# Redesigning a nanobody against a lytic transglycosylase, swap by swap

The target is the catalytic lytic transglycosylase from Burkholderiaceae, possibly one domain of it.

Target sequence: MHACAVGLAIACAASAATPAQANCFDDAAAYQHVNPLILRAIAWQESRNQPGATHANANGSTDYGVMQINSIHLRTLSRYGITRDELMTPCKNIYIAAWQLRRQIVRYGNTWAAVGAYHSATPALRDRYARQIAAILRGWNVLPERRDSGAGIERVSDSRDAQR

Starting nanobody, numbered sequentially along the chain: QVQLQESGGGLVQPGGSLRLSCAASGRIGSDNFFSWFRQAPGKEREFVATAFGFPGFTFYADSVQGRFTVSRDNAKNTVYLQMNSLKPEDTAVYYCAIVDFEYDGEPTIYWGQGTQVTVSS

Every structure and every effect on binding described here came from computation; none was measured at the bench.

## p.Ser30Thr

Ser30 sits in CDR1. In the starting design, which was the first working design, its side chain hydrogen-bonded to the backbone of target Tyr31 and packed against that residue. The swap added one methyl group.

Predicted affinity was essentially unchanged, so the working design stayed as it was. Thr30 lost the hydrogen bond but kept the packing, perhaps because the two side chains are so alike in size and polarity.

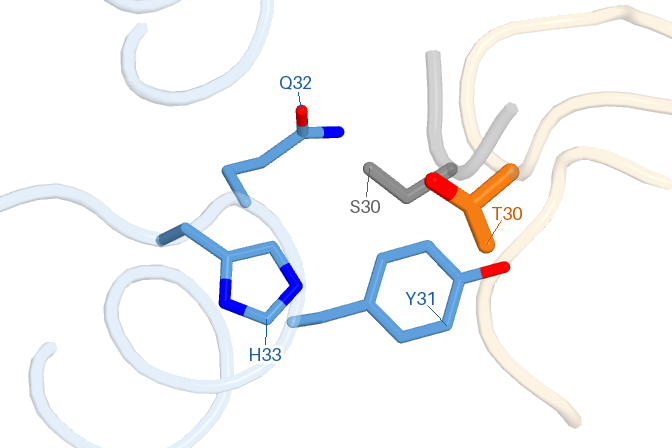
p.Ser30Thr in close-up, with the old side chain in gray, the new one in orange, and target residues Tyr31, Gln32 and His33 in blue. Only one of the repeated predictions is pictured each time, with dashes for its possible hydrogen bonds; some don't hold up in repeat predictions, and the text doesn't count them.

## p.Thr50Tyr

Thr50, in CDR2, used its side chain to hydrogen-bond to the backbone of target Tyr80. Tyrosine also carries a hydroxyl, but on a large aromatic ring.

This variant ranked far lower and was set aside. The model gave no reliable placement for Tyr50, so its contacts cannot be read. Sheer size is a plausible reason: the ring may not fit where threonine did.

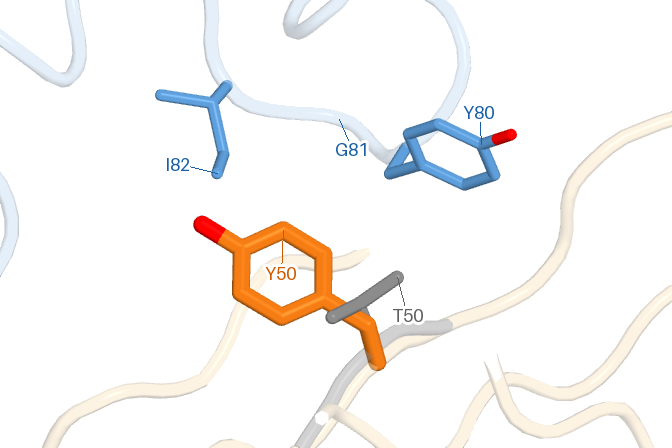
p.Thr50Tyr laid onto the earlier design's pose, near target residues Tyr80, Gly81 and Ile82.

## p.Ser30His/p.Ile109Met

This variant returned to Ser30, with its hydrogen bond and packing at target Tyr31, and also changed Ile109 in CDR3, which made only slight contact with target Tyr80.

It was expected to reduce affinity, and the working design stood. Met109 did pack on Tyr80, and Phe52 added contact with target Ile82, but His30 made only light contact with Tyr31 and Gln32. The bulkier histidine may have suited the spot less well than threonine, which had kept its packing there. The two swaps cannot be separated.

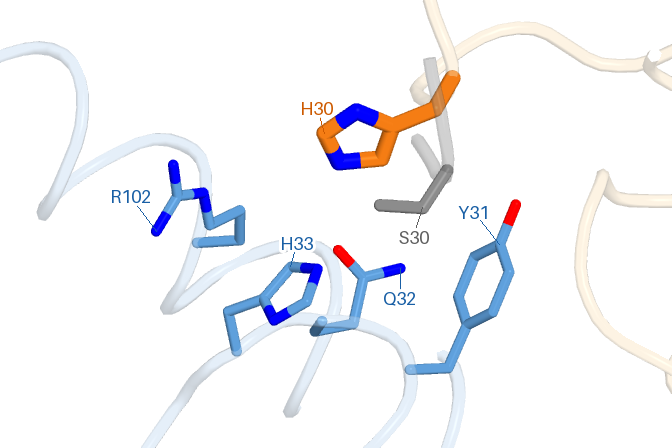
p.Ser30His in close-up, with target residues Tyr31, Gln32, His33 and Arg102.

## p.Phe52Asp/p.Tyr103Asp

Phe52 in CDR2 packed on target Ile96 and Trp99, while Tyr103 in CDR3 packed on target Arg107. Both aromatic rings were exchanged for small, negatively charged side chains.

Predicted affinity fell sharply, and neither swap was kept. Neither aspartate could be placed with confidence. A charge facing the greasy Ile96 and Trp99 would probably be unfavorable, but the pair was tested together, so the blame cannot be assigned.

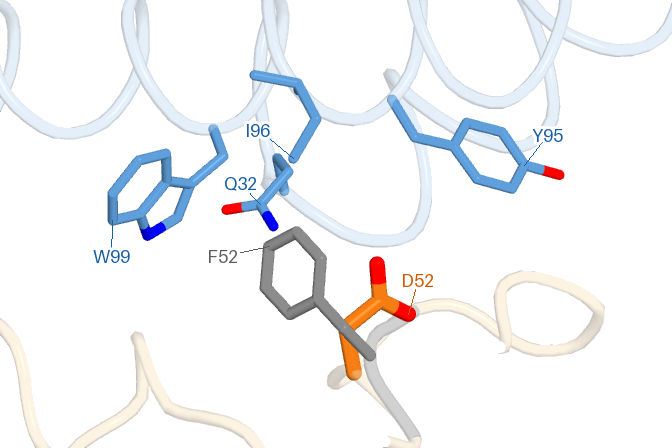
p.Phe52Asp laid onto the earlier design's pose, near target residues Gln32, Tyr95, Ile96 and Trp99.

## p.Phe33Tyr

Phe33, in CDR1, packed on four target residues: Leu77, Tyr80, Ile82 and Trp99. The swap kept the ring and added a hydroxyl.

The variant ranked lower, and phenylalanine stayed. Tyr33 had no dependable modelled position. The likeliest reason is polarity, since the added hydroxyl would sit among mostly hydrophobic neighbors.

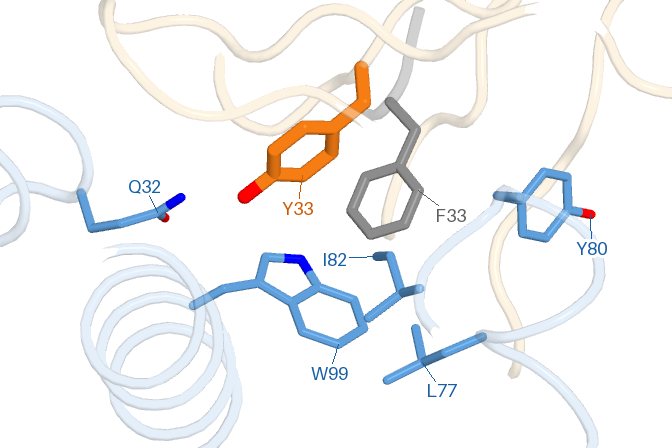
p.Phe33Tyr laid onto the earlier design's pose, near target residues Gln32, Leu77, Tyr80, Ile82 and Trp99.

## p.Phe52Leu

Here Phe52, still packed on target Ile96 and Trp99, gave way to leucine, which is smaller and not aromatic but still hydrophobic.

Predicted affinity rose, and p.Phe52Leu was carried forward into the working design. Leu52 kept its packing on Trp99 and lost Ile96, while the backbone of Ser30 gained a hydrogen bond to target Gln32. Leucine may simply fit better here, though the contacts alone do not make the gain obvious.

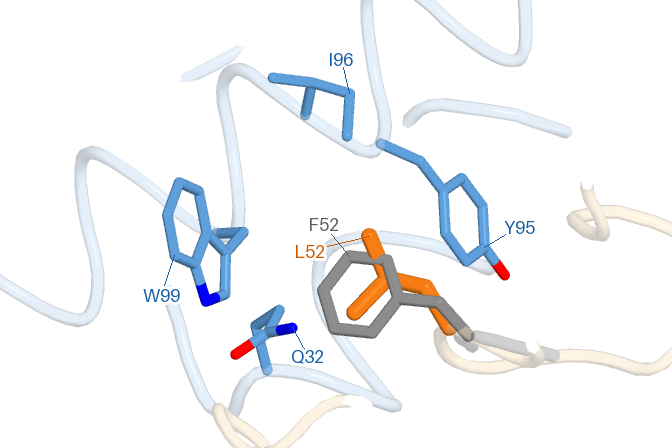
p.Phe52Leu in close-up, with target residues Gln32, Tyr95, Ile96 and Trp99.

## p.Phe54Trp/p.Gly56Arg

Both positions lie in CDR2. In the new working design Phe54 packed on target Asp27, and Gly56 made slight contact with target Lys92. The swaps brought in a larger aromatic ring and a long, positively charged chain.

This variant was expected to reduce affinity greatly and went no further. Neither new side chain had a trustworthy position. Arginine near Lys92 would bring two positive charges together, which may have contributed, but tryptophan's share is unknown.

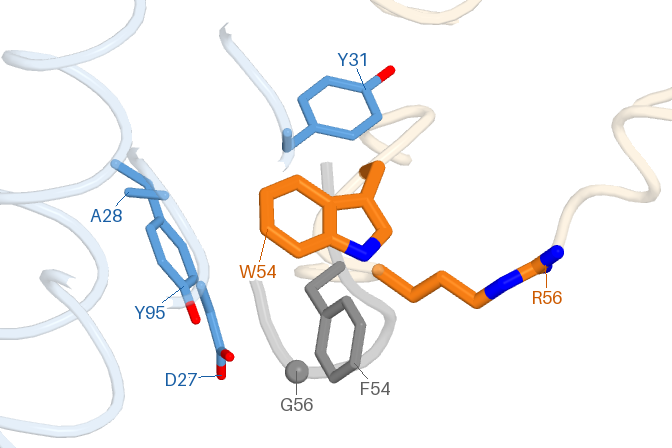
p.Phe54Trp/p.Gly56Arg in close-up, with target residues Asp27, Ala28, Tyr31 and Tyr95.

## p.Ser30Arg/p.Leu52Pro

Ser30 now packed on target Tyr31 and hydrogen-bonded through its backbone to target Gln32; Leu52 packed on target Trp99. Arginine is far larger than serine and charged, and proline is smaller and stiffer than leucine.

The variant ranked much lower, leaving the working design in place. Both new residues lacked a reliable pose. Proline offers less hydrophobic surface to Trp99, one possible cause, but the arginine could equally be at fault.

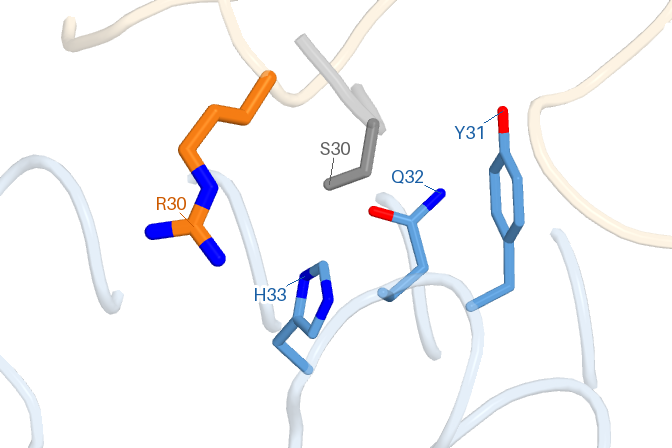
p.Ser30Arg laid onto the earlier design's pose, near target residues Tyr31, Gln32 and His33.

## p.Phe33Trp/p.Thr50Ala

Phe33 still packed on target Leu77, Tyr80, Ile82 and Trp99, and the side chain of Thr50 still hydrogen-bonded to the backbone of Tyr80. One swap enlarged the ring; the other removed the hydroxyl.

Predicted affinity fell steeply, and both original residues were retained. No contacts could be read for Trp33 or Ala50. Alanine's side chain cannot form the hydrogen bond that threonine made, a likely cost, though the larger ring may have added its own.

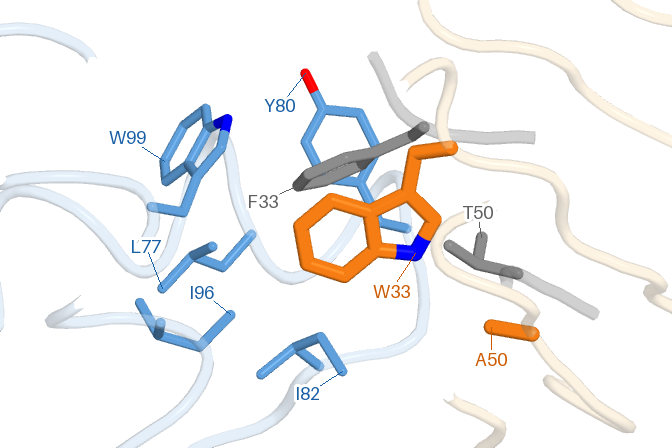
p.Phe33Trp/p.Thr50Ala in close-up, with target residues Leu77, Tyr80, Ile82, Ile96 and Trp99.

## p.Gly53Phe/p.Phe101Val

Gly53 in CDR2 made slight contact with target Tyr31 and Tyr95. Phe101 in CDR3 packed on target Leu77, Tyr80, Trp99 and Arg103. The variant put a ring where there had been none and took one away where it was busy.

It ranked far lower and was dropped. Neither residue was placed confidently. Valine is too small to cover as much surface as phenylalanine, which may explain part of the loss; the effect of Phe53 remains entangled with it.

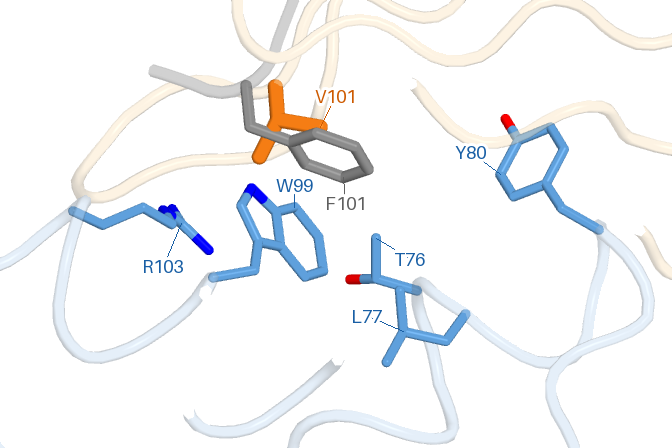
p.Phe101Val in close-up, with target residues Thr76, Leu77, Tyr80, Trp99 and Arg103.

## p.Asp31Thr/p.Ile109Glu

Asp31 in CDR1 hydrogen-bonded through its backbone to target Trp99. Ile109 in CDR3 still made only slight contact with target Tyr80. One swap removed a negative charge and the other introduced one.

Predicted affinity rose by a large margin, and both swaps joined the working design. Thr31 kept the backbone hydrogen bond and packed on Trp99, Arg102 and Arg103. Glu109 formed a salt bridge with target Arg79, and hydrogen-bonded to and packed on Tyr80. It took over Arg79 from binder Glu106, whose salt bridge was lost. Opposite charges meeting at Arg79 probably helped, but the swaps' contributions cannot be divided.

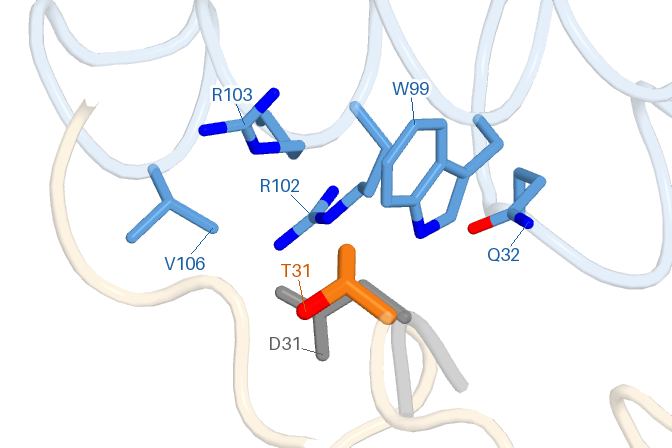
p.Asp31Thr in close-up, with target residues Gln32, Trp99, Arg102, Arg103 and Val106.

## p.Ser30Thr/p.Gly105Asp

In this working design Ser30 made only light contact with target Tyr31, Gln32 and Arg102, and Gly105 in CDR3 had no steady contact.

The variant ranked level with the working design, which was kept. Thr30 packed on Tyr31 and gained hydrogen bonds to Gln32. Asp105 formed a salt bridge with target Arg103, while neighboring Asp104 lost its own with target Arg107. That exchange of one charge pair for another may account for the even result.

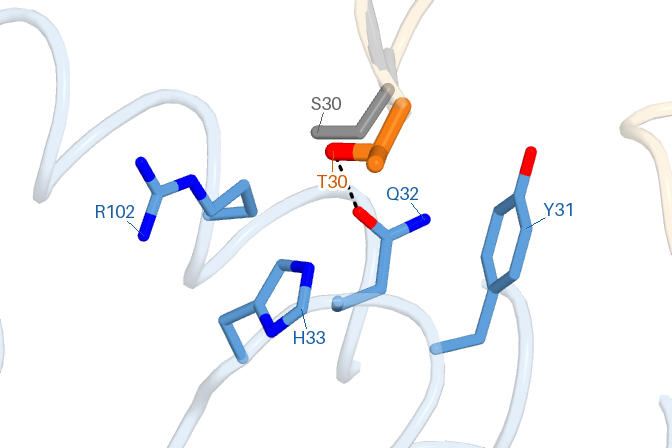
p.Ser30Thr, from the variant that also carried p.Gly105Asp, with target residues Tyr31, Gln32, His33 and Arg102.

## p.Phe54Leu

Phe54 now packed on target Tyr31 and Tyr95. Leucine kept the hydrophobic character but gave up the ring.

Predicted affinity barely moved, and phenylalanine remained. Leu54 packed on Asp27, Tyr31 and Tyr95. Nearby, Leu52 lost its contacts with Tyr31 and Trp99 but gained packing on Tyr95. Hydrophobic bulk, rather than aromaticity, may be what matters at position 54.

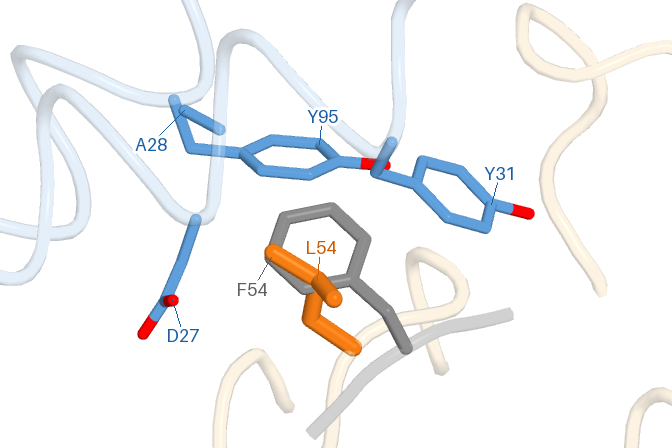
p.Phe54Leu in close-up, with target residues Asp27, Ala28, Tyr31 and Tyr95.

## p.Ser30Thr, as a single swap

The same threonine was then tested alone in the current working design, where Ser30 touched target Tyr31, Gln32 and Arg102 only lightly.

Again there was no meaningful change in predicted affinity, and serine stayed. Thr30 packed on Tyr31 and hydrogen-bonded to Gln32, once through its backbone. These contacts look like an improvement, and nothing in them explains why the ranking did not follow.

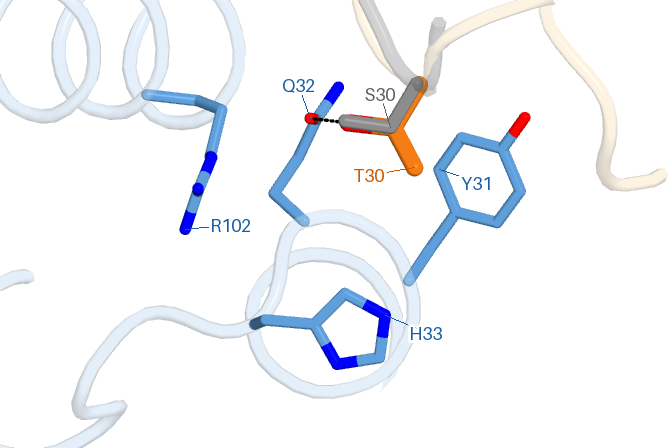
p.Ser30Thr as a single swap, with target residues Tyr31, Gln32, His33 and Arg102.

## p.Ser30Thr/p.Glu102Gly

Threonine at position 30 was next paired with a change at Glu102 in CDR3, which had no steady contact with the target.

The variant ranked about equal, so neither swap was adopted. Thr30 made the same new contacts as before, and the backbone of Gly102 hydrogen-bonded to target Arg103. Because the glutamate side chain had not been engaged, its removal probably cost little.

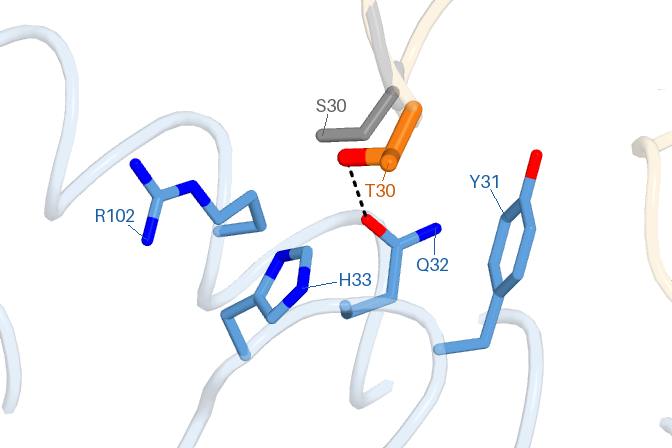
p.Ser30Thr, from the variant that also carried p.Glu102Gly, with target residues Tyr31, Gln32, His33 and Arg102.

## p.Gly53Pro/p.Pro107Asn

Gly53 made slight contact with target Tyr31, while Pro107 in CDR3 packed on target Thr76 and Tyr80. Asparagine is polar where proline is not.

Predicted affinity dropped severely, and the working design held. Pro53 brushed only Gln32, and Asn107 kept just a light contact with Thr76. Leu52 also lost Tyr31 and Trp99, but so it had with p.Phe54Leu, at no predicted cost. Losing nonpolar packing on Tyr80 is a likelier factor, with the role of Pro53 unresolved.

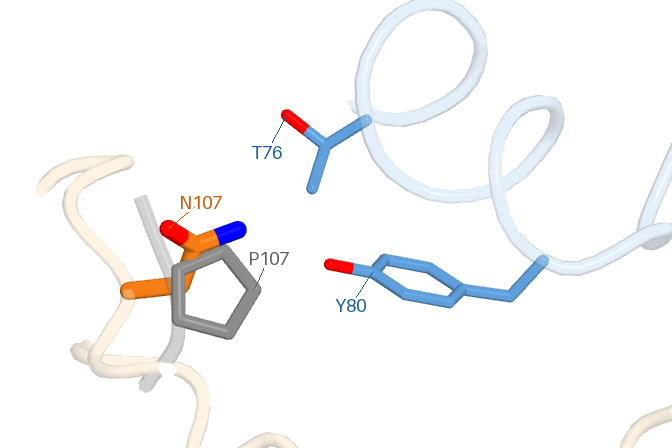
p.Pro107Asn in close-up, with target residues Thr76 and Tyr80.

## p.Thr31Ala/p.Phe59Tyr

Thr31 held target Trp99 through a backbone hydrogen bond and packed on Trp99, Arg102 and Arg103. Phe59 in CDR2 packed on target Gly81, Ile82, Glu86, Lys92 and Ile96.

The variant was expected to reduce affinity strongly and was rejected. Ala31 lost the hydrogen bond and kept only slight contacts; Tyr59 held all its partners except Ile96. Alanine's smaller side chain has less to pack with, a probable contributor, but the tyrosine cannot be cleared.

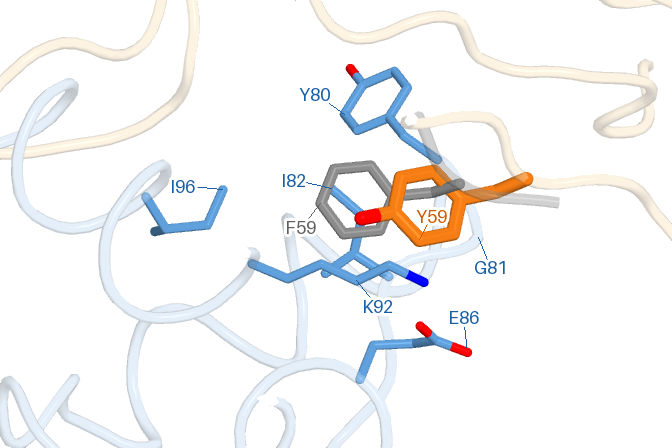
p.Phe59Tyr in close-up, with target residues Tyr80, Gly81, Ile82, Glu86, Lys92 and Ile96.

## p.Tyr103Asp

Binder Tyr103 now met the target only through a backbone hydrogen bond to target Arg103. Aspartate had been tried here earlier, alongside p.Phe52Asp.

Alone, it left predicted affinity about the same, and tyrosine was kept. Asp103 preserved the backbone hydrogen bond. Arg79 changed partners, losing its salt bridge with Glu109 and regaining one with Glu106, which may be why little changed overall. The result also hints that Asp52 did more of the earlier damage, though the surrounding design had since changed.

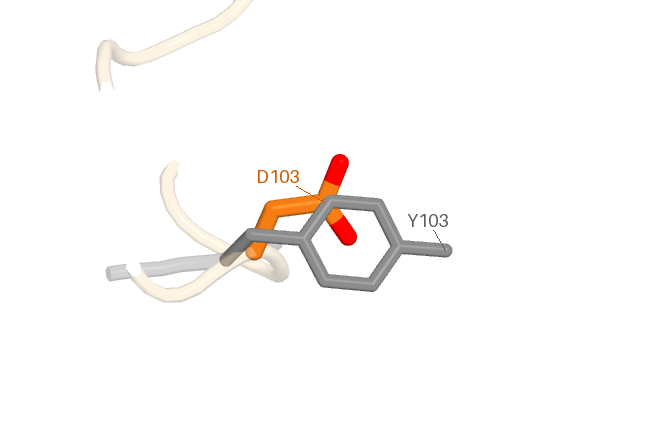
p.Tyr103Asp in close-up, where no target residue lies close enough to be drawn.

## The final design

The best-ranked design carried p.Asp31Thr, p.Phe52Leu and p.Ile109Glu, and its predicted affinity was far above that of the starting nanobody.

Final sequence: QVQLQESGGGLVQPGGSLRLSCAASGRIGSTNFFSWFRQAPGKEREFVATALGFPGFTFYADSVQGRFTVSRDNAKNTVYLQMNSLKPEDTAVYYCAIVDFEYDGEPTEYWGQGTQVTVSS

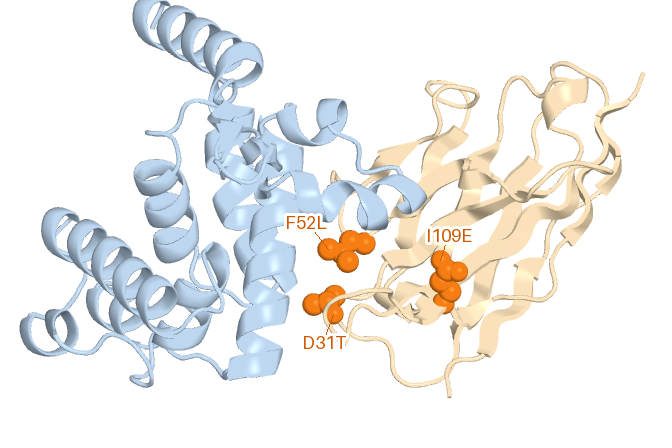
The whole final complex, with the target in pale blue, the binder in pale orange, and the side chains that differ from the start as orange spheres.

## What this target wants from a binder

The predictions favored a hydrophobic core. Phe33 met Leu77, Tyr80, Ile82 and Trp99, and even an added hydroxyl there ranked lower. Phe101 covered much of the same surface; valine appeared only in a losing pair, so its own cost is uncertain. At position 52, leucine outranked phenylalanine, while aspartate and proline each featured in much weaker pairs. Position 54 accepted phenylalanine or leucine. Phe59 and Pro107 supplied further packing, and their replacements were tested only in losing pairs.

Around that core, polar groups needed the right size and charge. Thr50 suited the backbone of Tyr80: tyrosine ranked far lower, and alanine fell within a losing pair. An acidic side chain facing Arg79 was favored, with Glu109 arriving in the most successful pair. Thr31 came with it, and alanine there coincided with a large predicted loss.

Other positions were more forgiving. Ser30 tolerated threonine every time, while histidine and arginine occurred only in lower-ranked pairs. Tyr103 tolerated aspartate in the later design. The predictions advise against bulk at position 50 and polar additions at position 33. They also urge caution, short of a verdict, about replacing Gly53 or placing positive charge near Lys92.